Designing an antibody against a head-tail adaptor protein

How does an antibody grip a surface where charged, polar and oily groups lie side by side? This site on a head-tail adaptor protein from Phascolarctobacterium consists mostly of strands, mixing arginines and acidic residues with asparagines, leucine, valine and phenylalanine. A binder must cover the nonpolar patches while compensating any polar group it cuts off from water.

Target sequence: MNPGKLNKRIDLLESVWSGDGQGGRKQEWNLFRNVAAAVVQQAFSSAAIQGAESSLAITEITIRKIPVELTGWRVRYKNEIYEVLSCDNTAADRTILQCRKIVKR

Starting antibody Fv: VH: QVQLVESGPGRVKPSQTLSLTCTVSGDSISNSSNLWNWIRQPAGKELEWIGRIDASGGTIYNPSLKSRVTISVDRSKNEFSLTLNSVTAADTAVYFCGRLDTFDYRDYWGQGTLVTVSS VL: AIQMTQSPSTLSASVGDRVTITCRASQDKPILVAWYQQKPGKAPKLLIYDNDKLQSGVPTRFSGSGSGTEFTLTISSLQPDDFASYYCQQTRGIYTFGRGTKVEIK

The two are predicted to dock like this:
């Protein structure tokens, strides 16, 4: 993958906790920023990462570097929601996210 | 060439409701990438962020104003609006609307409109 | 909400001086800071975003730095056009502005 070819758009969603008026808390997901991205759909081999056939498709997303830890955030891309499983900020010019689509039942 | 223009009354009486509209041109209020903000500045004082709204209608408000503020969109007119209830003289300020996100690394601000709260 | 304590409130300097303005966050949490310039009667203008990234069209004499709780805006060689007020802004979640620094040309 060429990380310099950021030709897609994604939304970075940050969780915000608020009161629900009942003494509890609810999680909301707010648009933090829309950014240019490279989006690569990848599937891991179930044999290589085996845990009960957890060969769910992994989407690798590359963006320009943001100096914030994005693990646990969400991404919206083409009306699909992904959870950010890991965030690699070691490169000087880019952030690489490993994401999994959130499947609705 | 995104442009934002505030409009509304320049004077509001105490205890009444302040209502302002921001008209957007050169961009769509329905664009899911954008965050639409209201900010105010009393004369000679610091900027105060009031709140923001996204294209889906999701809002975040300054906690100090949350009980009195509503921000909404009108997609048919390509506008977003501010309502601030129960105003006092402390609400006298220049009010700015803005697209204050960093998705294209640019801010767009309106020119500001003065709202005076007085009898 | 995170409060941003900005210092100094007023700064007098001569053309050519190096100017440094500081904002301190009330909590040690990861935040993103923007810096704005505002001239009288005008809307603010973005100078720096994401702590240290220079906005397009802004002169390179402006720079931002910082992480954690302390953030700075530096003007390496003050120019006559730099007479203005400067504001930091915390841009994660609830946006919070500092109280501003007025830079006066001596």
């Amino acid at each position: 993958m060429n990380p310099g070819k950021l030709n897609k758009r994604i939304d970075l969603l940050e969780s915000v906790w608020s009161g629900d008026g009942q003494g509890g808390r609810k999680q909301e997901w707010n648009l933090f920023r829309n950014v240019a991205a490279a989006v690569v759909q990848q599937a891991f081999s179930s044999a290589a990462i085996q845990g009960a056939e957890s060969s769910l498709a992994i989407t690798e997303i590359t963006i320009r570097k943001i100096p914030v830890e994005l693990t646990g955030w969400r991404v919206r891309y083409k009306n699909e929601i992904y959870e950010v499983l890991s965030c690699d900020n070691t490169a000087a010019d880019r952030t690489i996210l490993q994401c999994r689509k959130i499947v609705k039942r | 060439q995104v442009q934002l223009v505030e409009s509304g009354p320049g004077r509001v009486k105490p205890s009444q409701t302040l209502s302002l509209t921001c008209t957007v041109s050169g961009d769509s209020i329905s664009n899911s990438s954008n965050l639409w903000n209201w900010i105010r500045q009393p004369a000679g004082k610091e900027l105060e962020w009031i709140g923001r709204i996204d294209a889906s209608g999701g809002t975040i408000y300054n906690p100090s104003l949350k009980s009195r503020v509503t921000i909404s969109v009108d997609r048919s007119k390509n506008e977003f609006s501010l309502t601030l209830n129960s105003v006092t003289a402390a609400d006298t300020a220049v009010y700015f609307c803005g697209r204050l996100d960093t998705f294209d690394y640019r801010d767009y601000w309106g020119q500001g409109t003065l709202v005076t709260v007085s009898s | 909400a995170i409060q941003m304590t900005q210092s100094p409130s007023t700064l007098s300097a001569s053309v050519g001086d190096r100017v440094t303005i500081t904002c301190r966050a009330s909590q040690d949490k990861p935040i993103l800071v923007a810096w704005y310039q505002q001239k009288p009667g005008k809307a603010p203008k973005l100078l720096i975003y994401d702590n240290d990234k220079l906005q397009s069209g802004v002169p390179t004499r402006f720079s931002g730095s910082g992480s954690g709780t302390e953030f700075t805006l530096t003007i390496s060689s003050l120019q006559p056009d730099d007479f203005a007020s400067y504001y930091c802004q915390q841009t994660r979640g609830i946006y919070t502005f500092g109280r501003g620094t007025k830079v006066e040309i001596k």

All structures and binding effects here come from computation, and none has been measured in a laboratory. Antibody residues are marked HC for heavy chain or LC for light chain and numbered sequentially along each; unmarked residues are the target's. Each design is made from, and compared with, the best design so far.

Q: What happens on swapping HC phenylalanine 103 to tyrosine?

A: Predicted binding is essentially unchanged. Either ring, in the third HC loop, rests against the target's Arg9 and Asn34, and the added hydroxyl finds no hydrogen-bond partner. The starting design stays.

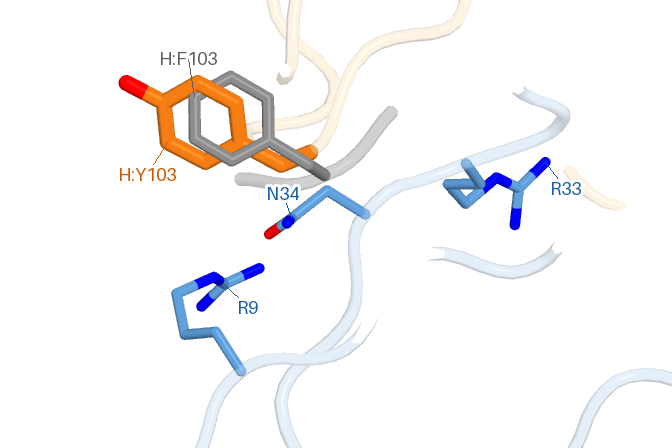
HC phenylalanine 103 to tyrosine beside target Arg9, Arg33 and Asn34, with the old side chain gray, the new one orange and target residues blue. These views use one predicted model apiece and draw its polar contacts as dashes; the description keeps to bonds found in a majority of the models.

Q: And HC phenylalanine 103 to histidine?

A: The modelled interaction gets stronger. The smaller, more polar ring keeps the contact with Asn34 but leaves Arg9, while LC Arg92 gains contact with Trp73. That distant gain may contribute, though the contacts offer no clear cause. The histidine is carried forward.

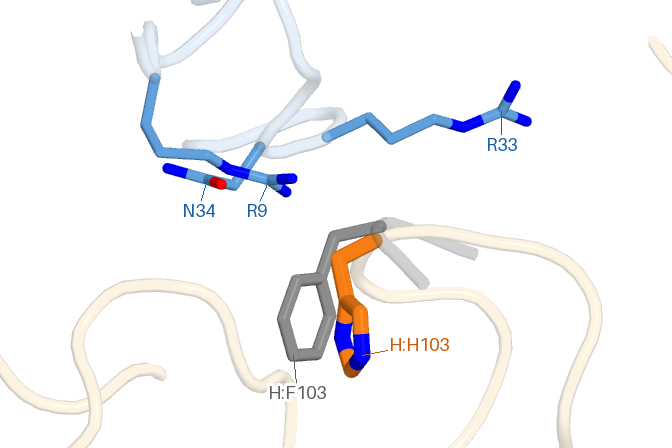
HC phenylalanine 103 to histidine, with target Arg9, Arg33 and Asn34.

Q: What does LC lysine 29 to isoleucine do?

A: Predicted binding is improved, although neither side chain in the first LC loop makes lasting contact with the target. Elsewhere, HC Arg52 gains a salt bridge to Glu14, HC Ile60 meets Val16, and HC Thr102 hydrogen-bonds to the backbone of Asn34, while LC Leu32 loses Pro67. The effect seems indirect, perhaps through loop shape or the removal of positive charge. This becomes the best design so far.

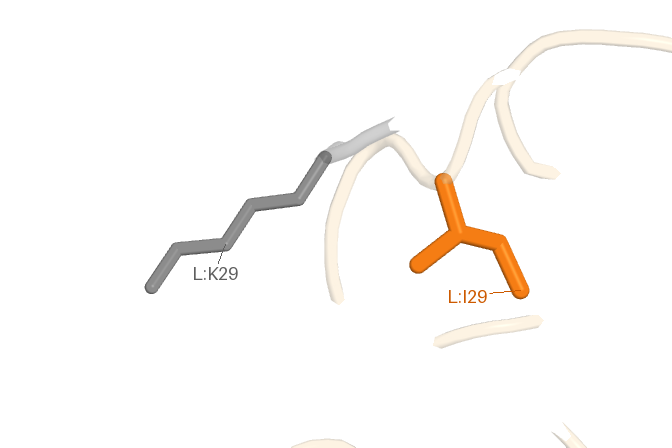
LC lysine 29 to isoleucine, with no target residue near enough to show.

Q: How do HC leucine 35 to tyrosine, HC isoleucine 60 to valine and LC leucine 32 to phenylalanine fare together?

A: The combination is computed to be strongly unfavorable, and the antibody binds in a different orientation. HC position 35 trades Leu31 for Arg9 and Asn34. The shorter HC Val60 loses Val16 and Asn30, only grazing Leu31 and Arg76. LC Phe32 keeps the target's Phe32 but exchanges Val68 for Arg33 and Ile66. Resizing these nonpolar side chains probably spoils the fit, though no single swap can be blamed.

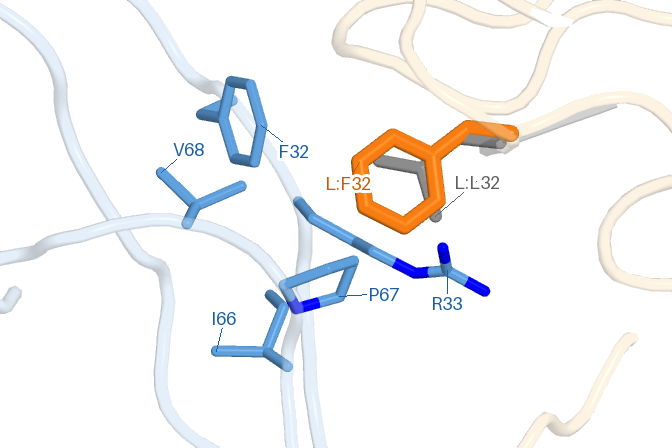
LC leucine 32 to phenylalanine, with target Phe32, Arg33, Ile66, Pro67 and Val68.

Q: What about HC histidine 103 to proline, HC tyrosine 105 to asparagine and LC arginine 92 to asparagine?

A: Predicted binding is greatly reduced, with a different pose. In the best design so far, HC His103 lies against Arg9 and hydrogen-bonds to it, and HC Tyr105 does the same with Arg33. The proline instead meets Pro3, Ala36 and Arg64, HC Asn105 just brushes Arg64, and LC position 92 moves from Trp73 to Phe32. Losing the aromatic partners of those target arginines is a plausible cost.

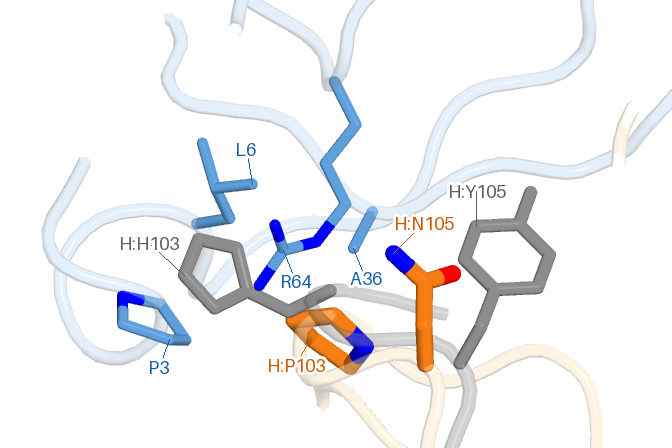
HC histidine 103 to proline and HC tyrosine 105 to asparagine, with target Pro3, Leu6, Ala36 and Arg64.

Q: What comes of HC aspartate 54 to glycine, HC threonine 59 to histidine and HC tyrosine 105 to lysine?

A: The modelled interaction gets much weaker, and the antibody cannot be placed reliably, so its new contacts are unknown. Beforehand, HC Asp54 hydrogen-bonds to the backbone of Leu31, and the backbone of HC Thr59 bonds to Asn30. Glycine has no side chain to stand in for the aspartate, and lysine puts a positive charge where tyrosine held Arg33. Either could hurt.

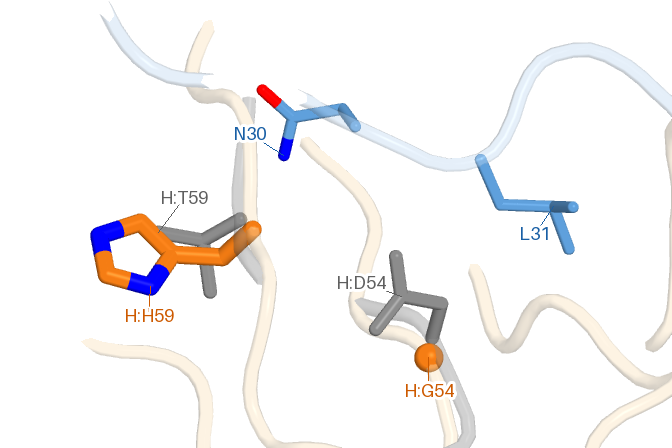
HC aspartate 54 to glycine and HC threonine 59 to histidine, overlaid on the earlier pose with target Asn30 and Leu31.

Q: How does HC threonine 102 to serine turn out?

A: This swap is computed to be highly unfavorable. Threonine nestles against Arg33 and hydrogen-bonds to the backbone of Asn34, whereas serine only skims Arg9 and Arg64. The pose shifts, and despite some new contacts, the salt bridge from HC Arg52 to Glu14 is lost. Serine retains the hydroxyl, so threonine's methyl group probably supplies packing and holds that hydroxyl in position.

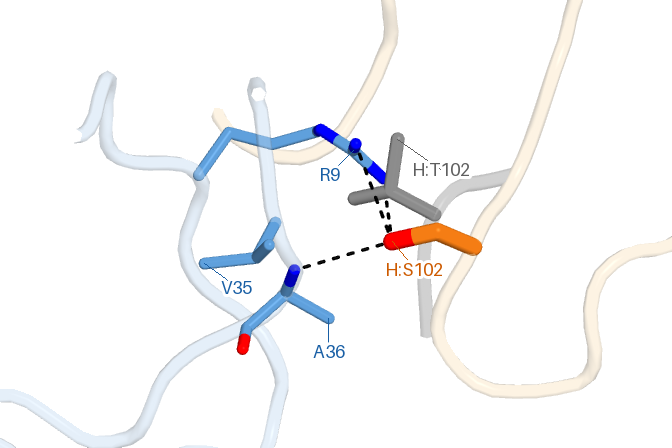
HC threonine 102 to serine, with target Arg9, Val35 and Ala36.

Q: What follows from HC serine 32 to phenylalanine, HC aspartate 54 to asparagine and LC arginine 92 to lysine?

A: Predicted binding is sharply reduced. HC position 32 remains marginal even with a large ring, HC Asn54 fails to keep the aspartate's hold on Leu31, and LC Lys92 gives up Trp73 for a faint contact with Glu14. HC Arg52 also loses its bonds to Glu14 and the Leu31 backbone. The polar network of the second HC loop appears to unravel, but which swap causes this is unresolved.

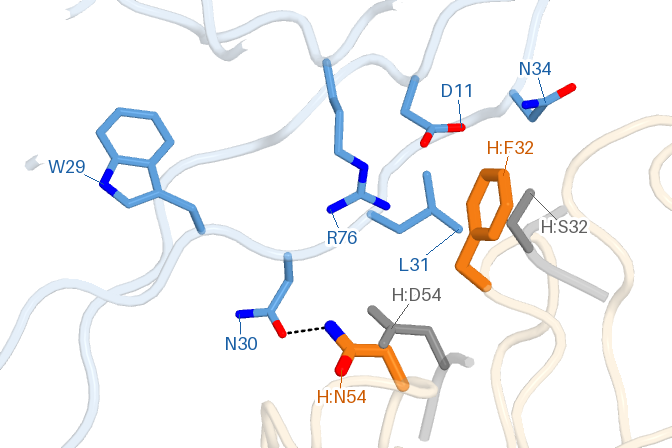
HC serine 32 to phenylalanine and HC aspartate 54 to asparagine, with target Asp11, Asn30, Leu31, Asn34 and Arg76.

Q: What is the effect of HC threonine 102 to isoleucine, LC threonine 91 to aspartate and LC arginine 92 to lysine?

A: The modelled interaction gets far weaker. In a different pose, LC Asp91 forms a salt bridge with Arg33 and LC Lys92 forms one with Glu14. However, HC Ile102, branched like threonine but without a hydroxyl, loses both Arg33 and the Asn34 backbone. Attractive new charge pairs do not guarantee a better interface.

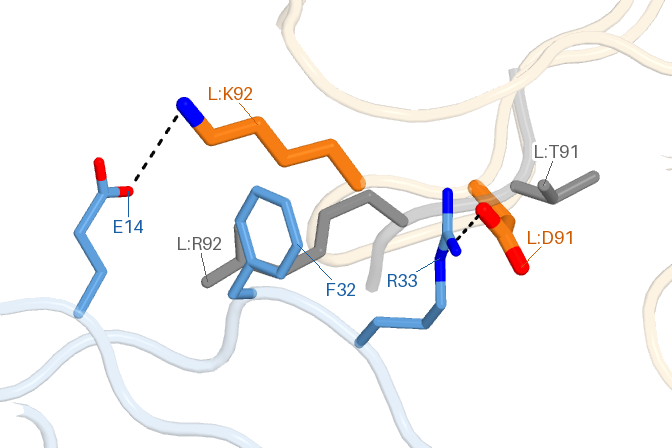
LC arginine 92 to lysine and LC threonine 91 to aspartate, with target Glu14, Phe32 and Arg33.

Q: And HC threonine 102 to glycine?

A: Predicted binding is again heavily reduced. Glycine keeps neither the Arg33 contact nor the hydrogen bond to Asn34, and the antibody settles differently. Taken with serine and isoleucine, this suggests that the position needs both a hydroxyl and a small branch.

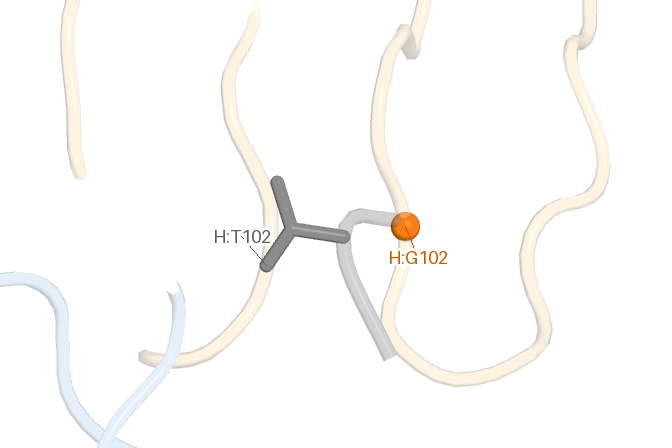
HC threonine 102 to glycine, with no target residue within drawing range.

Q: What does HC tyrosine 105 to arginine bring?

A: The change is computed to be very unfavorable. Tyrosine offers Arg33 both a ring to lie against and a hydrogen bond, while arginine makes no persistent target contact and the pose changes. Like charges may repel here, but the loss of the ring is what the arginine, lysine and asparagine variants share.

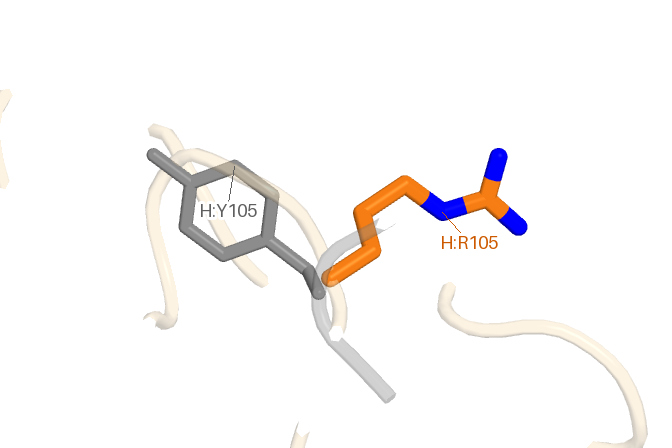
HC tyrosine 105 to arginine, with no target residue close enough to appear.

Q: How about HC asparagine 34 to tyrosine, HC alanine 55 to serine and HC histidine 103 to phenylalanine?

A: The modelled interaction gets stronger. HC Tyr34, like the asparagine, only brushes Leu31, and HC position 55 stays clear of the target. HC Phe103 gives up histidine's hydrogen bond but spreads across Arg9, Asn34, Val35 and Ala36. That broader coverage may help, yet histidine was favored in the earlier setting, and nothing separates these swaps. All are carried forward.

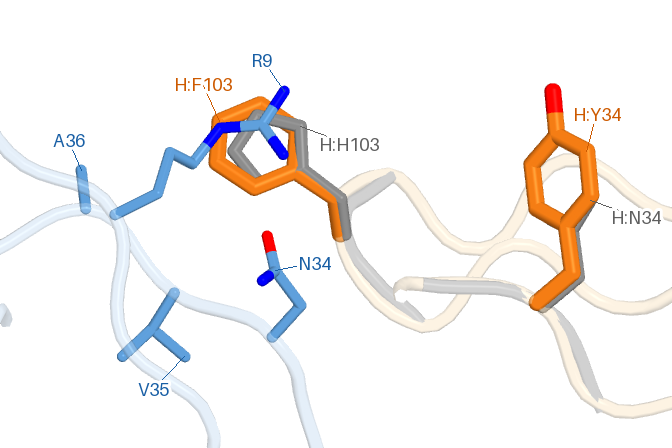
HC histidine 103 to phenylalanine and HC asparagine 34 to tyrosine, with target Arg9, Asn34, Val35 and Ala36.

Q: What happens with LC proline 30 to tyrosine?

A: Predicted binding is much reduced. Proline has only a glancing contact with Pro67, while tyrosine hydrogen-bonds to Glu14 and leans on Phe32 and Val68, but in a different pose. Proline's rigidity may shape the first LC loop, or the ring may be too bulky for the previous arrangement.

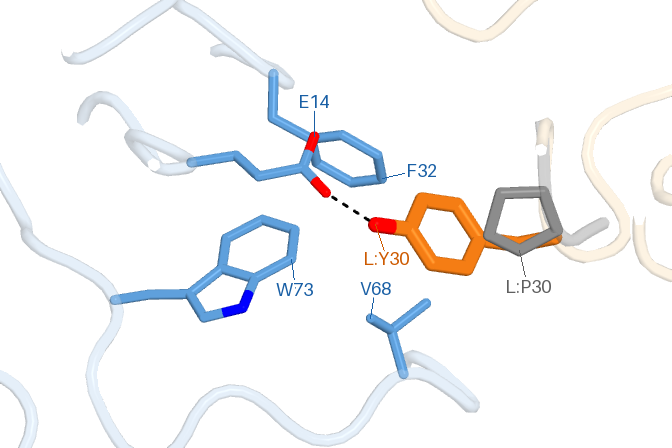
LC proline 30 to tyrosine, with target Glu14, Phe32, Val68 and Trp73.

Q: What about HC tyrosine 34 to arginine?

A: The modelled interaction gets considerably weaker. The slight contact with Leu31 disappears and the pose shifts. HC Asp54 lets go of Leu31 and HC Ile60 loses Val16, although the LC gains contacts with Pro67 and Phe32. Since neutral asparagine and tyrosine both fit, the positive charge may be disturbing the neighboring loop.

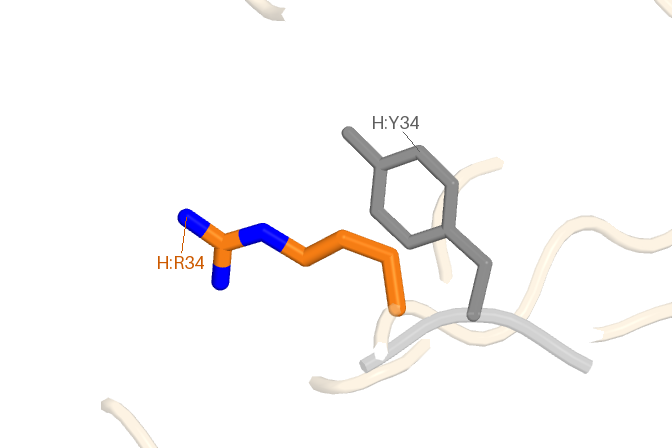
HC tyrosine 34 to arginine, with no target residue near enough to draw.

Q: How does HC leucine 35 to alanine fare?

A: It is computed to be strongly unfavorable. Leucine sits against the target's Leu31, whereas alanine merely grazes Arg9 in a different pose. The earlier tyrosine variant also lost Leu31, which suggests that this spot suits a medium-sized nonpolar side chain.

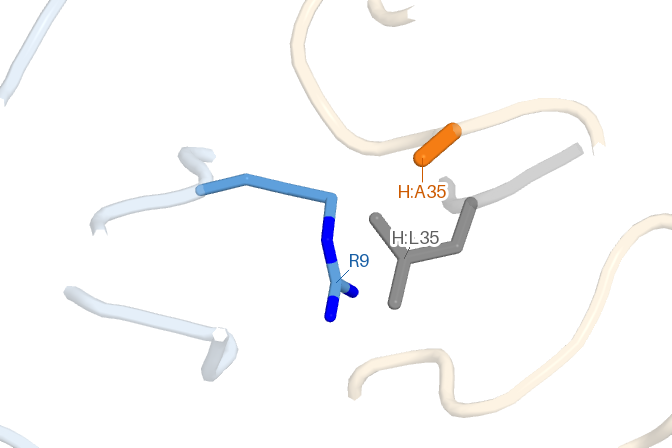
HC leucine 35 to alanine, with target Arg9.

The best design overall carries LC lysine 29 to isoleucine, HC asparagine 34 to tyrosine and HC alanine 55 to serine, with HC position 103 back at phenylalanine. Its predicted binding is greatly improved over the start, and its interface is modelled with confidence.

Final sequence: VH: QVQLVESGPGRVKPSQTLSLTCTVSGDSISNSSYLWNWIRQPAGKELEWIGRIDSSGGTIYNPSLKSRVTISVDRSKNEFSLTLNSVTAADTAVYFCGRLDTFDYRDYWGQGTLVTVSS VL: AIQMTQSPSTLSASVGDRVTITCRASQDIPILVAWYQQKPGKAPKLLIYDNDKLQSGVPTRFSGSGSGTEFTLTISSLQPDDFASYYCQQTRGIYTFGRGTKVEIK

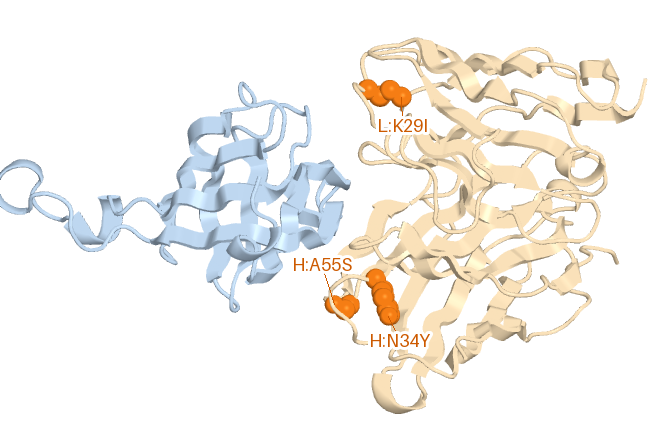
The final complex, with the target pale blue, the antibody pale orange and side chains that differ from the start as orange spheres.

The predictions favor a binder that grips the target from Asn30 to Ala36. The clearest preferences are leucine at HC 35 against Leu31, threonine at HC 102 for Arg33 and the Asn34 backbone, and tyrosine at HC 105 against Arg33. HC 103 suits an aromatic ring near Arg9 and Asn34, with the best choice apparently depending on its surroundings.

Around this core, HC Arg52 and HC Asp54 bond to the Leu31 backbone, HC Ile60 and LC Leu32 cover nonpolar patches, and LC Asp50 pairs with Arg33, though none of these is tested alone. Away from direct contact, the predictions prefer isoleucine to lysine at LC 29 and proline to tyrosine at LC 30. They argue against shrinking HC 35 or HC 102, placing arginine at HC 34 or HC 105, and gaining new contacts at the expense of the established pose.